# Changing a nanobody against a bacterial rhodanese domain-containing protein

Target, a bacterial rhodanese domain-containing protein: MYEITPAEAKARLEAGEAKLIDVRERVEWETARIEGSELVPMGDLRQELQRLEALAEESLLVIVCHHGVRSLRVVNWLRSQGVDNCVSMAGGIERWSTQVDAAVPRY

Starting nanobody, numbered sequentially: QVQLVESGGALVQPGGSLRLSCAASGFTISGKLARWYRQAPGKEREWVAGMLSGNSPPSYEDSVKGRFTISRDDARNTVYLQMNSLKPEDTAVYYCNVLDDDEYWGQGTQVTVSS

Backbone model:
């Protein structure tokens, strides 16, 4: 499975079974973000690969972006590098805002 | 045919001002991250300014803060860069960039600041 719904992602995060990785740019993250998320812009992924691999050994990595498009590319890339315990959050922060937590601003 | 087209690059004296425009066609810029980059001869392309939406504060590279202003008109599908107090080190090709689901680059416009 390459994707997870926002509702399922929330359940896994609340259970302590997942880590939320936001791959947007800093200005996007500063404008709207999911509490507890860690910012790792797409351009930093190569230098962060070893650390992300280690995190994935302990928890499911839920990769998020604005609409789920960039994050799906990131999941494809991570799995190509041997990091298999990762999924993209379908619909991104936009869908999280509309379906899970309206306090997260839309843009 | 999707494209970004920059305009407004010119030769200007130190201390002068220029306004760059970036017109998008084939897609809308609303809800997307608009950015300006520049590349001086022999150097890597560097980020200059970014602006997510008209409601969000813009951000700037330290060397241009207070001199450059990014703005956007989403109804006209256009991004702008107002450049004041120009210095010779601002000489570069300036590129417009728009990012969300996809990343779009313009072809660039030349700015030359010379006495």
């Amino acid at each position: 499975m390459y994707e997870i719904t926002p509702a399922e992602a929330k359940a896994r995060l609340e259970a302590g079974e997942a880590k939320l990785i936001d791959v947007r740019e800093r200005v996007e993250w500063e404008t709207a973000r999911i509490e507890g998320s860690e910012l790792v812009p797409m351009g930093d992924l190569r230098q962060e690969l070893q650390r992300l691999e280690a995190l994935a050994e302990e928890s499911l990595l839920v990769i998020v972006c604005h609409h789920g498009v960039r994050s799906l590319r990131v999941v494809n890339w991570l799995r190509s590098q041997g990091v298999d315990n990762c999924v993209s959050m379908a619909g991104g922060i936009e869908r999280w805002s509309t379906q899970v937590d309206a306090a997260v601003p839309r843009y | 045919q999707v494209q970004l087209v920059e305009s407004g690059g010119a030769l200007v004296q130190p201390g002068g001002s220029l306004r760059l425009s970036c017109a998008a066609s084939g897609f809308t810029i609303s809800g997307k991250l608009a950015r300006w980059y520049r590349q001086a001869p022999g150097k890597e392309r560097e980020w200059v300014a970014g602006m997510l939406s008209g409601n969000s504060p813009p951000s700037y590279e330290d060397s241009v803060k207070g001199r450059f202003t990014i703005s956007r008109d989403d109804a006209r599908n256009t991004v702008y860069l107002q450049m004041n107090s120009l210095k010779p080190e601002d000489t570069a090709v300036y590129y417009c960039n728009v990012l969300d689901d996809d990343e779009y680059w313009g072809q660039g416009t030349q700015v030359t600041v010379s006495s």

All structures and verdicts on binding here were computed, not measured.

## Leu99Ile

Leu99, in the nanobody's CDR3 loop, rested against the target's Glu25. With isoleucine there, computed binding went down. Ile99 made no lasting contact, perhaps because branching nearer the backbone kept it from reaching Glu25.

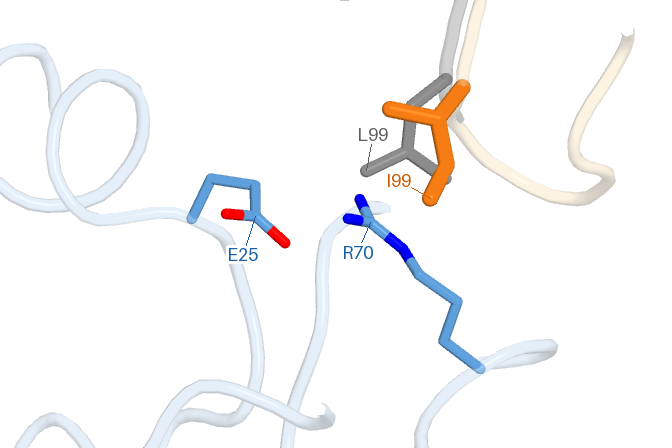
Leu99Ile, with the old side chain in gray, the new one in orange, and the target's Glu25 and Arg70 in blue. These views use one predicted model apiece and draw its polar contacts as dashes; only those that persist from model to model count as bonds in the text.

## Pro57Asn

Pro57, in CDR2, had no stable contact with the target. Asparagine left predicted binding about the same, and the starting design remained the incumbent. Asn57 did not engage the target either.

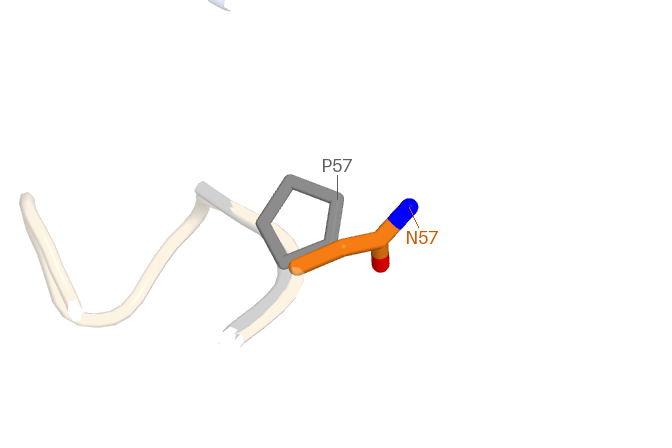
Pro57Asn, with no target residue near enough to show.

## Leu52Arg

Leu52, in CDR2, nestled against the target's Glu28, Thr31 and Tyr107. Arginine made the modelled interaction far weaker. The mutant could not be placed reliably, suggesting that a long, charged side chain fitted poorly despite the acidic Glu28 nearby.

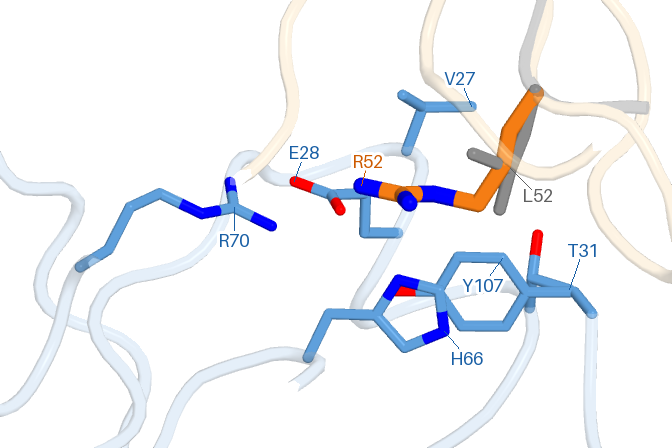
Leu52Arg laid onto the incumbent's pose, near the target's Glu28, Thr31 and Tyr107.

## Leu52Glu and Asp101Gly

This mutant changed Leu52 along with CDR3's Asp101, which hydrogen-bonded to the target's His67, touched Val69 and had a backbone hydrogen bond with Arg73. It came out far behind in the prediction. No dependable pose emerged, and either change could have been responsible.

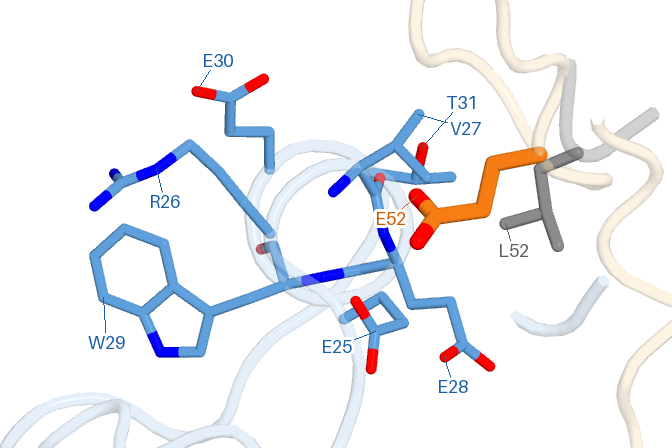
Leu52Glu laid onto the incumbent's pose, near the target's Val27, Glu28 and Thr31.

## Ser53Thr and Ser56Gly

In CDR2, Ser53 made no lasting contact and Ser56 grazed the target's Thr31. Predicted binding was stronger with both changed, and this mutant became the incumbent. Thr53 brushed the target's Tyr107 while Gly56 held no contact, differences too small to explain the gain.

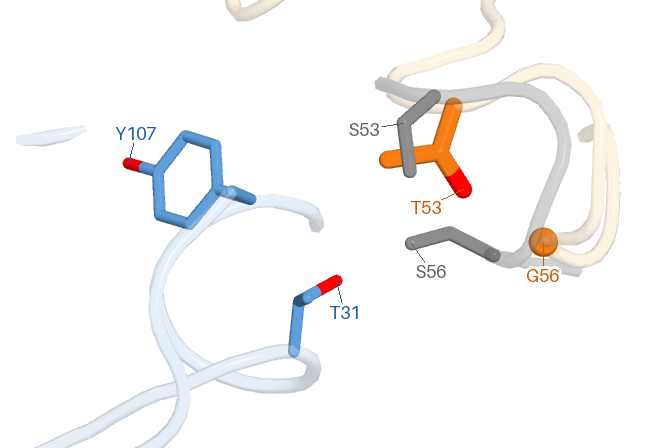
Ser53Thr and Ser56Gly beside the target's Thr31 and Tyr107.

## Leu52Met and Asp101Leu

Methionine replaced the leucine lying against the target's Glu28, Thr31 and Tyr107, and leucine replaced the aspartate bonded to its His67. Computed binding went down sharply, with no trustworthy pose. Leucine's side chain cannot hydrogen-bond, which may have mattered, though the two changes were not separated.

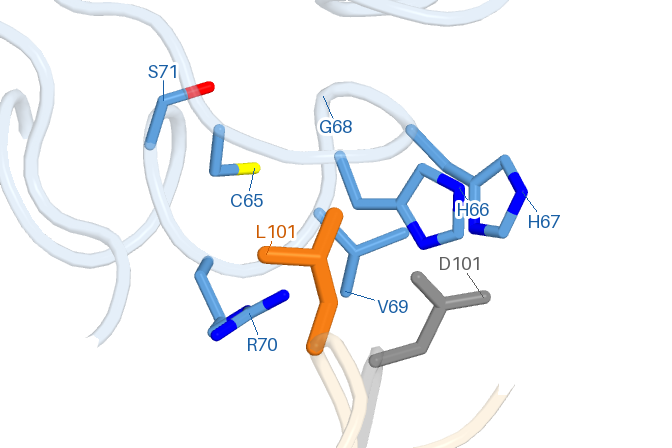
Asp101Leu laid onto the incumbent's pose, near the target's His67, Val69 and Arg70.

## Ala34Leu

Ala34, in CDR1, had no regular partner on the target. Leucine was predicted to diminish binding greatly. It gained no partner either, so the contacts offered no explanation; the extra bulk may have disturbed the nanobody's own fold.

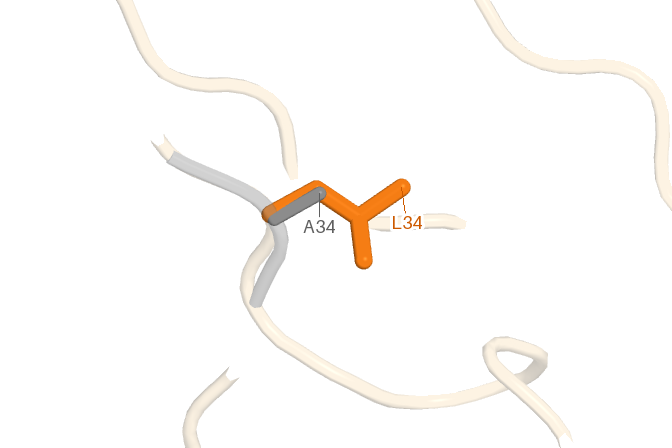
Ala34Leu, with no target residue close enough to draw.

## Asp100Phe and Asp101Gly

CDR3's Asp100, changed here together with Asp101, hydrogen-bonded to the target's His66 and His67 and formed a salt bridge with Arg70. The modelled interaction got much weaker, and the pose was uncertain. Removing both carboxylates probably dismantled this polar network.

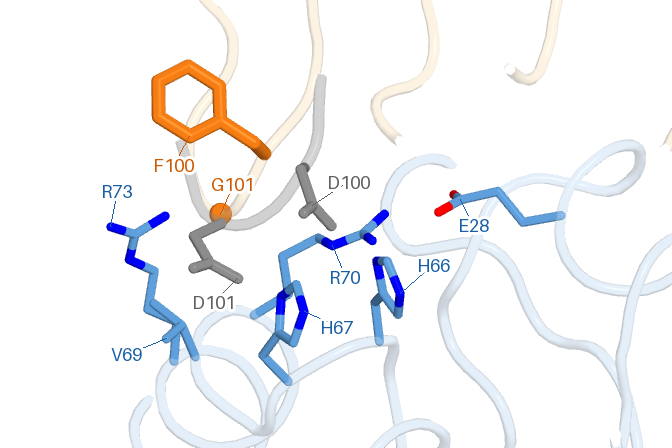
Asp100Phe and Asp101Gly laid onto the incumbent's pose, near the target's His66, His67 and Arg70.

## Leu52Ile and Asp100Leu

Leu52 touched the target's Glu28, Thr31 and Tyr107, while Asp100 paired with its Arg70. The double mutant fell far behind in the prediction and had no reliable placement. A different shape at 52, the lost charge at 100, or both could account for that.

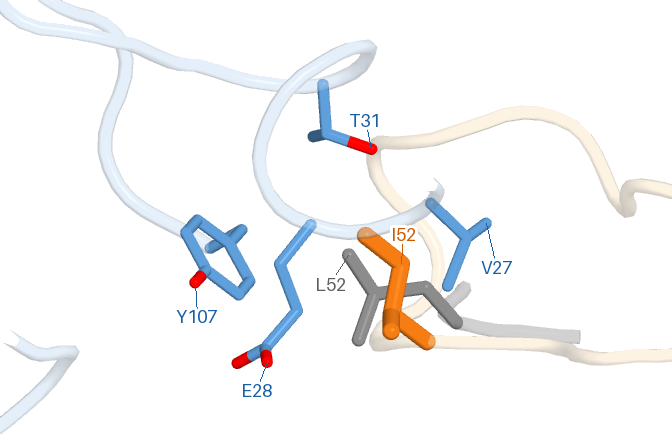
Leu52Ile with the target's Val27, Glu28, Thr31 and Tyr107.

## Gly31Ala and Thr53Arg

The nanobody's Gly31, in CDR1, skimmed the target's His66 and Tyr107, and Thr53 also brushed Tyr107. Changing both made predicted binding weaker. Ala31 kept the faint contacts and Arg53 leaned on Tyr107, so no lost contact explained the decline.

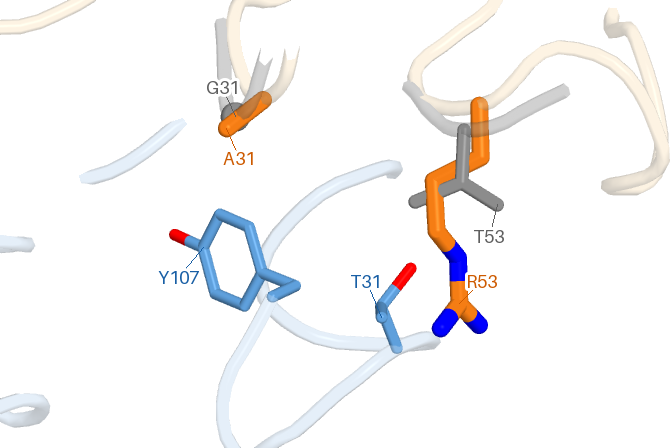
Gly31Ala and Thr53Arg with the target's Thr31 and Tyr107.

## Gly31His and Leu33Phe

Alongside Gly31, this mutant changed CDR1's Leu33, which sat against the target's Glu25 and Val27. Computed binding dropped steeply. No convincing pose was found, possibly because one or both rings were too bulky for the space.

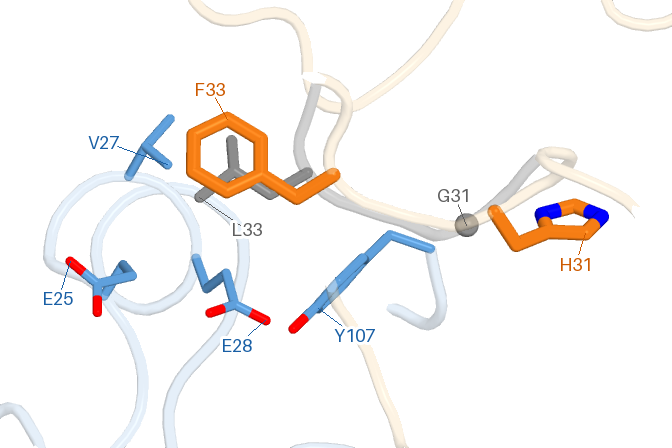
Gly31His and Leu33Phe with the target's Glu25, Val27, Glu28 and Tyr107.

## Leu33Met and Leu52Val

Between them, these leucines covered the target's Glu25, Val27, Glu28, Thr31 and Tyr107. Replacing both left predicted binding far weaker. Met33 traded Val27 for Glu28, Val52 added Val27, and the nanobody's Leu99 lost its contact with Glu25. The patch seemed to need particular shapes as well as hydrophobicity.

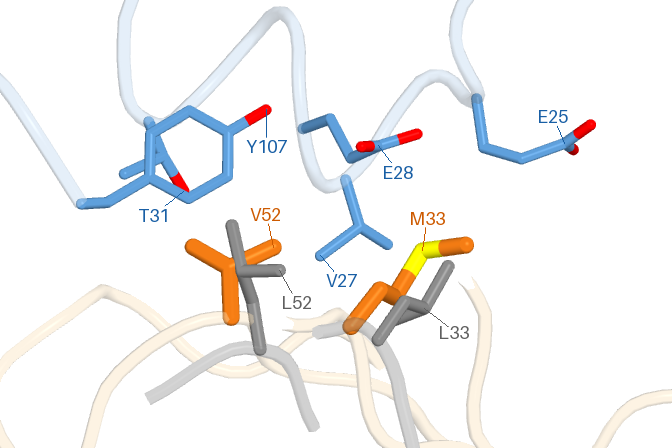
Leu33Met and Leu52Val with the target's Glu25, Val27, Glu28, Thr31 and Tyr107.

## Thr53Ser and Asn55Gly

Thr53 lightly touched the target's Tyr107, and its CDR2 neighbor Asn55 had no stable contact. The mutant came out behind in the prediction. Contacts at both positions stayed the same, leaving the cause unclear, although glycine may have loosened the loop.

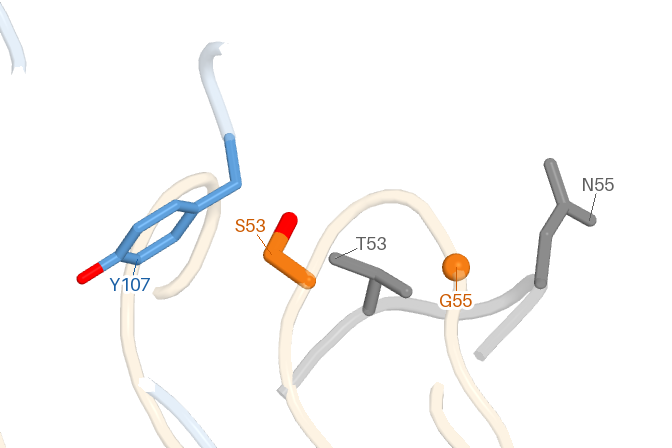
Thr53Ser and Asn55Gly near the target's Tyr107.

## Asp101Val

Asp101, which engaged the target's His67, Val69 and Arg73, was now changed alone. Valine made the modelled interaction far weaker and left the pose unresolved. Like glycine and leucine before it, valine offers no side-chain hydrogen bond, which suggests that the link to His67 mattered.

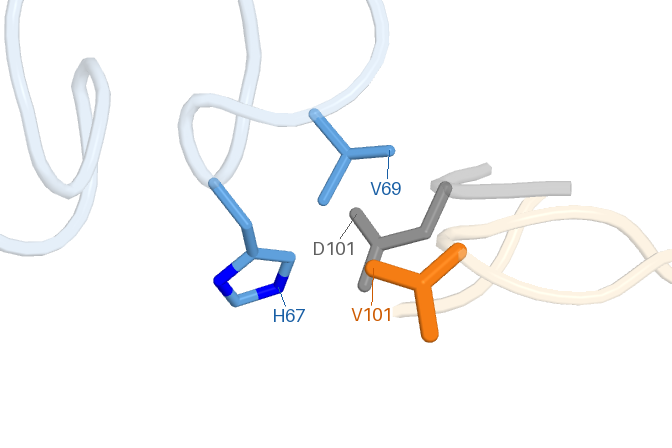
Asp101Val beside the target's His67 and Val69.

## Gly31Arg and Leu33Ile

Gly31 grazed the target's His66 and Tyr107, and Leu33 met its Glu25 and Val27. Together the changes were predicted to diminish binding severely, and no credible pose remained. Crowding at 31 and altered branching at 33 were both plausible causes.

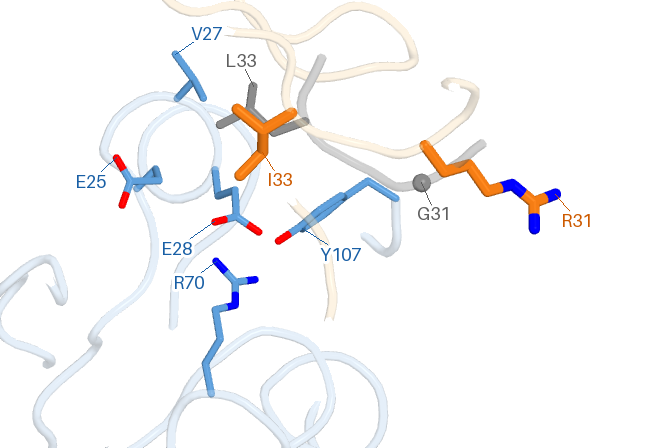
Gly31Arg and Leu33Ile near the target's Glu25, Val27 and Tyr107.

## Asp102Tyr

Asp102, in CDR3, formed a salt bridge with the target's Arg73. With tyrosine, computed binding went up, and the change was carried forward. Tyr102 gave up the bridge and settled against the target's helical Val69. Covering that nonpolar side chain was probably worth more than the charge pair.

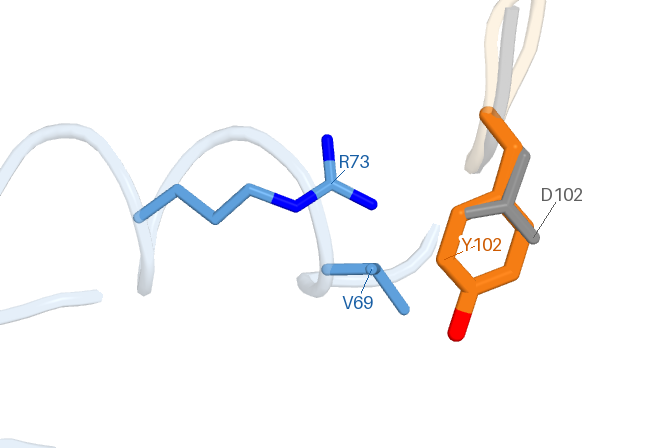
Asp102Tyr with the target's Val69 and Arg73.

## Ser30Arg and Thr53Arg

CDR1's Ser30 had no lasting contact, and Thr53 only brushed the target's Tyr107. The two arginines came out ahead in the prediction, and both joined the incumbent. Arg30 found no steady partner, while Arg53 lay against the target's Thr31. When paired earlier with Gly31Ala, it had leaned on Tyr107 instead, so its value may depend on its surroundings.

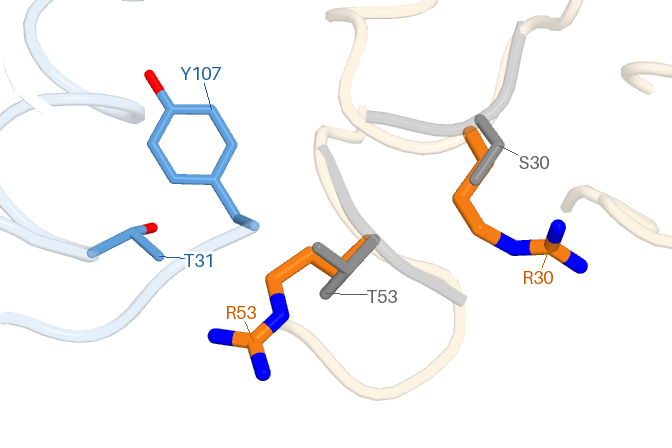
Ser30Arg and Thr53Arg with the target's Thr31 and Tyr107.

## Leu33Gly

Leu33 still rested on the target's Glu25 and Val27. Predicted binding was far weaker with glycine, and the nanobody could not be positioned with confidence. Removing the side chain presumably left a gap in the interface.

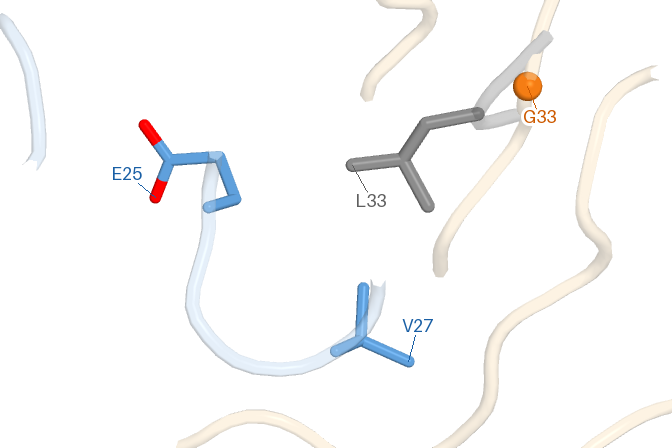
Leu33Gly beside the target's Glu25 and Val27.

## Arg53Ser

Arg53, lying against the target's Thr31, was returned to the original serine. The modelled interaction got weaker, so arginine stayed. Ser53 held no contact, suggesting that arginine's longer reach contributed in its own right.

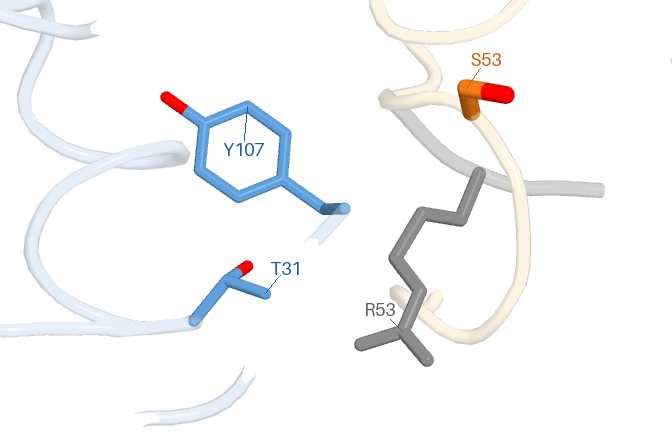
Arg53Ser with the target's Thr31 and Tyr107.

## The final design

The best design carried Ser30Arg, Ser53Arg, Ser56Gly and Asp102Tyr. Its interface was modelled with confidence, and its predicted binding was far stronger than the starting nanobody's.

Final sequence: QVQLVESGGALVQPGGSLRLSCAASGFTIRGKLARWYRQAPGKEREWVAGMLRGNGPPSYEDSVKGRFTISRDDARNTVYLQMNSLKPEDTAVYYCNVLDDYEYWGQGTQVTVSS

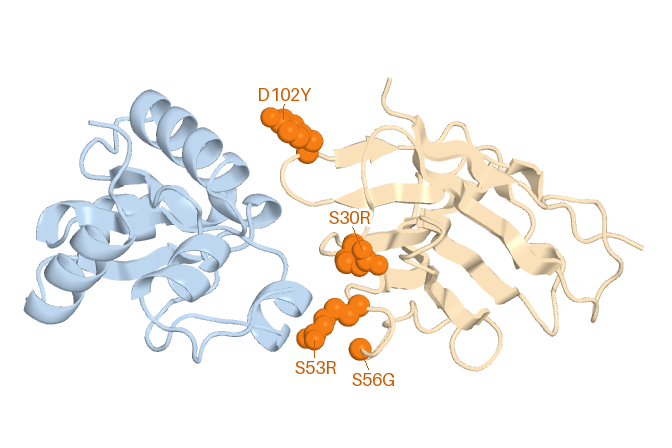
The final complex, with the target in pale blue, the nanobody in pale orange and the changed side chains as orange spheres.

## What this target wants from a binder

The predictions favored leucines at binder positions 33, 52 and 99, fitted against the target's Glu25, Val27, Glu28, Thr31 and Tyr107. They also favored aspartates at 100 and 101, bonded to the target's His66, His67 and Arg70 region. Asp100 sat near the like-charged target Glu28 and was only replaced in double mutants, so its case was less direct.

The room for predicted gains lay around that core: an aromatic side chain at 102 against the target's Val69 and, in the final setting, a long arginine at 53 against its Thr31. Arg30 and Gly56 arrived with other changes, so their own worth remained unknown.

The predictions argued against reshaping the three leucines, even conservatively, putting a charge at 52, making 100 or 101 nonpolar, or adding bulk at 34. Every mutant that enlarged the binder's Gly31 also fell behind, though each carried a second change.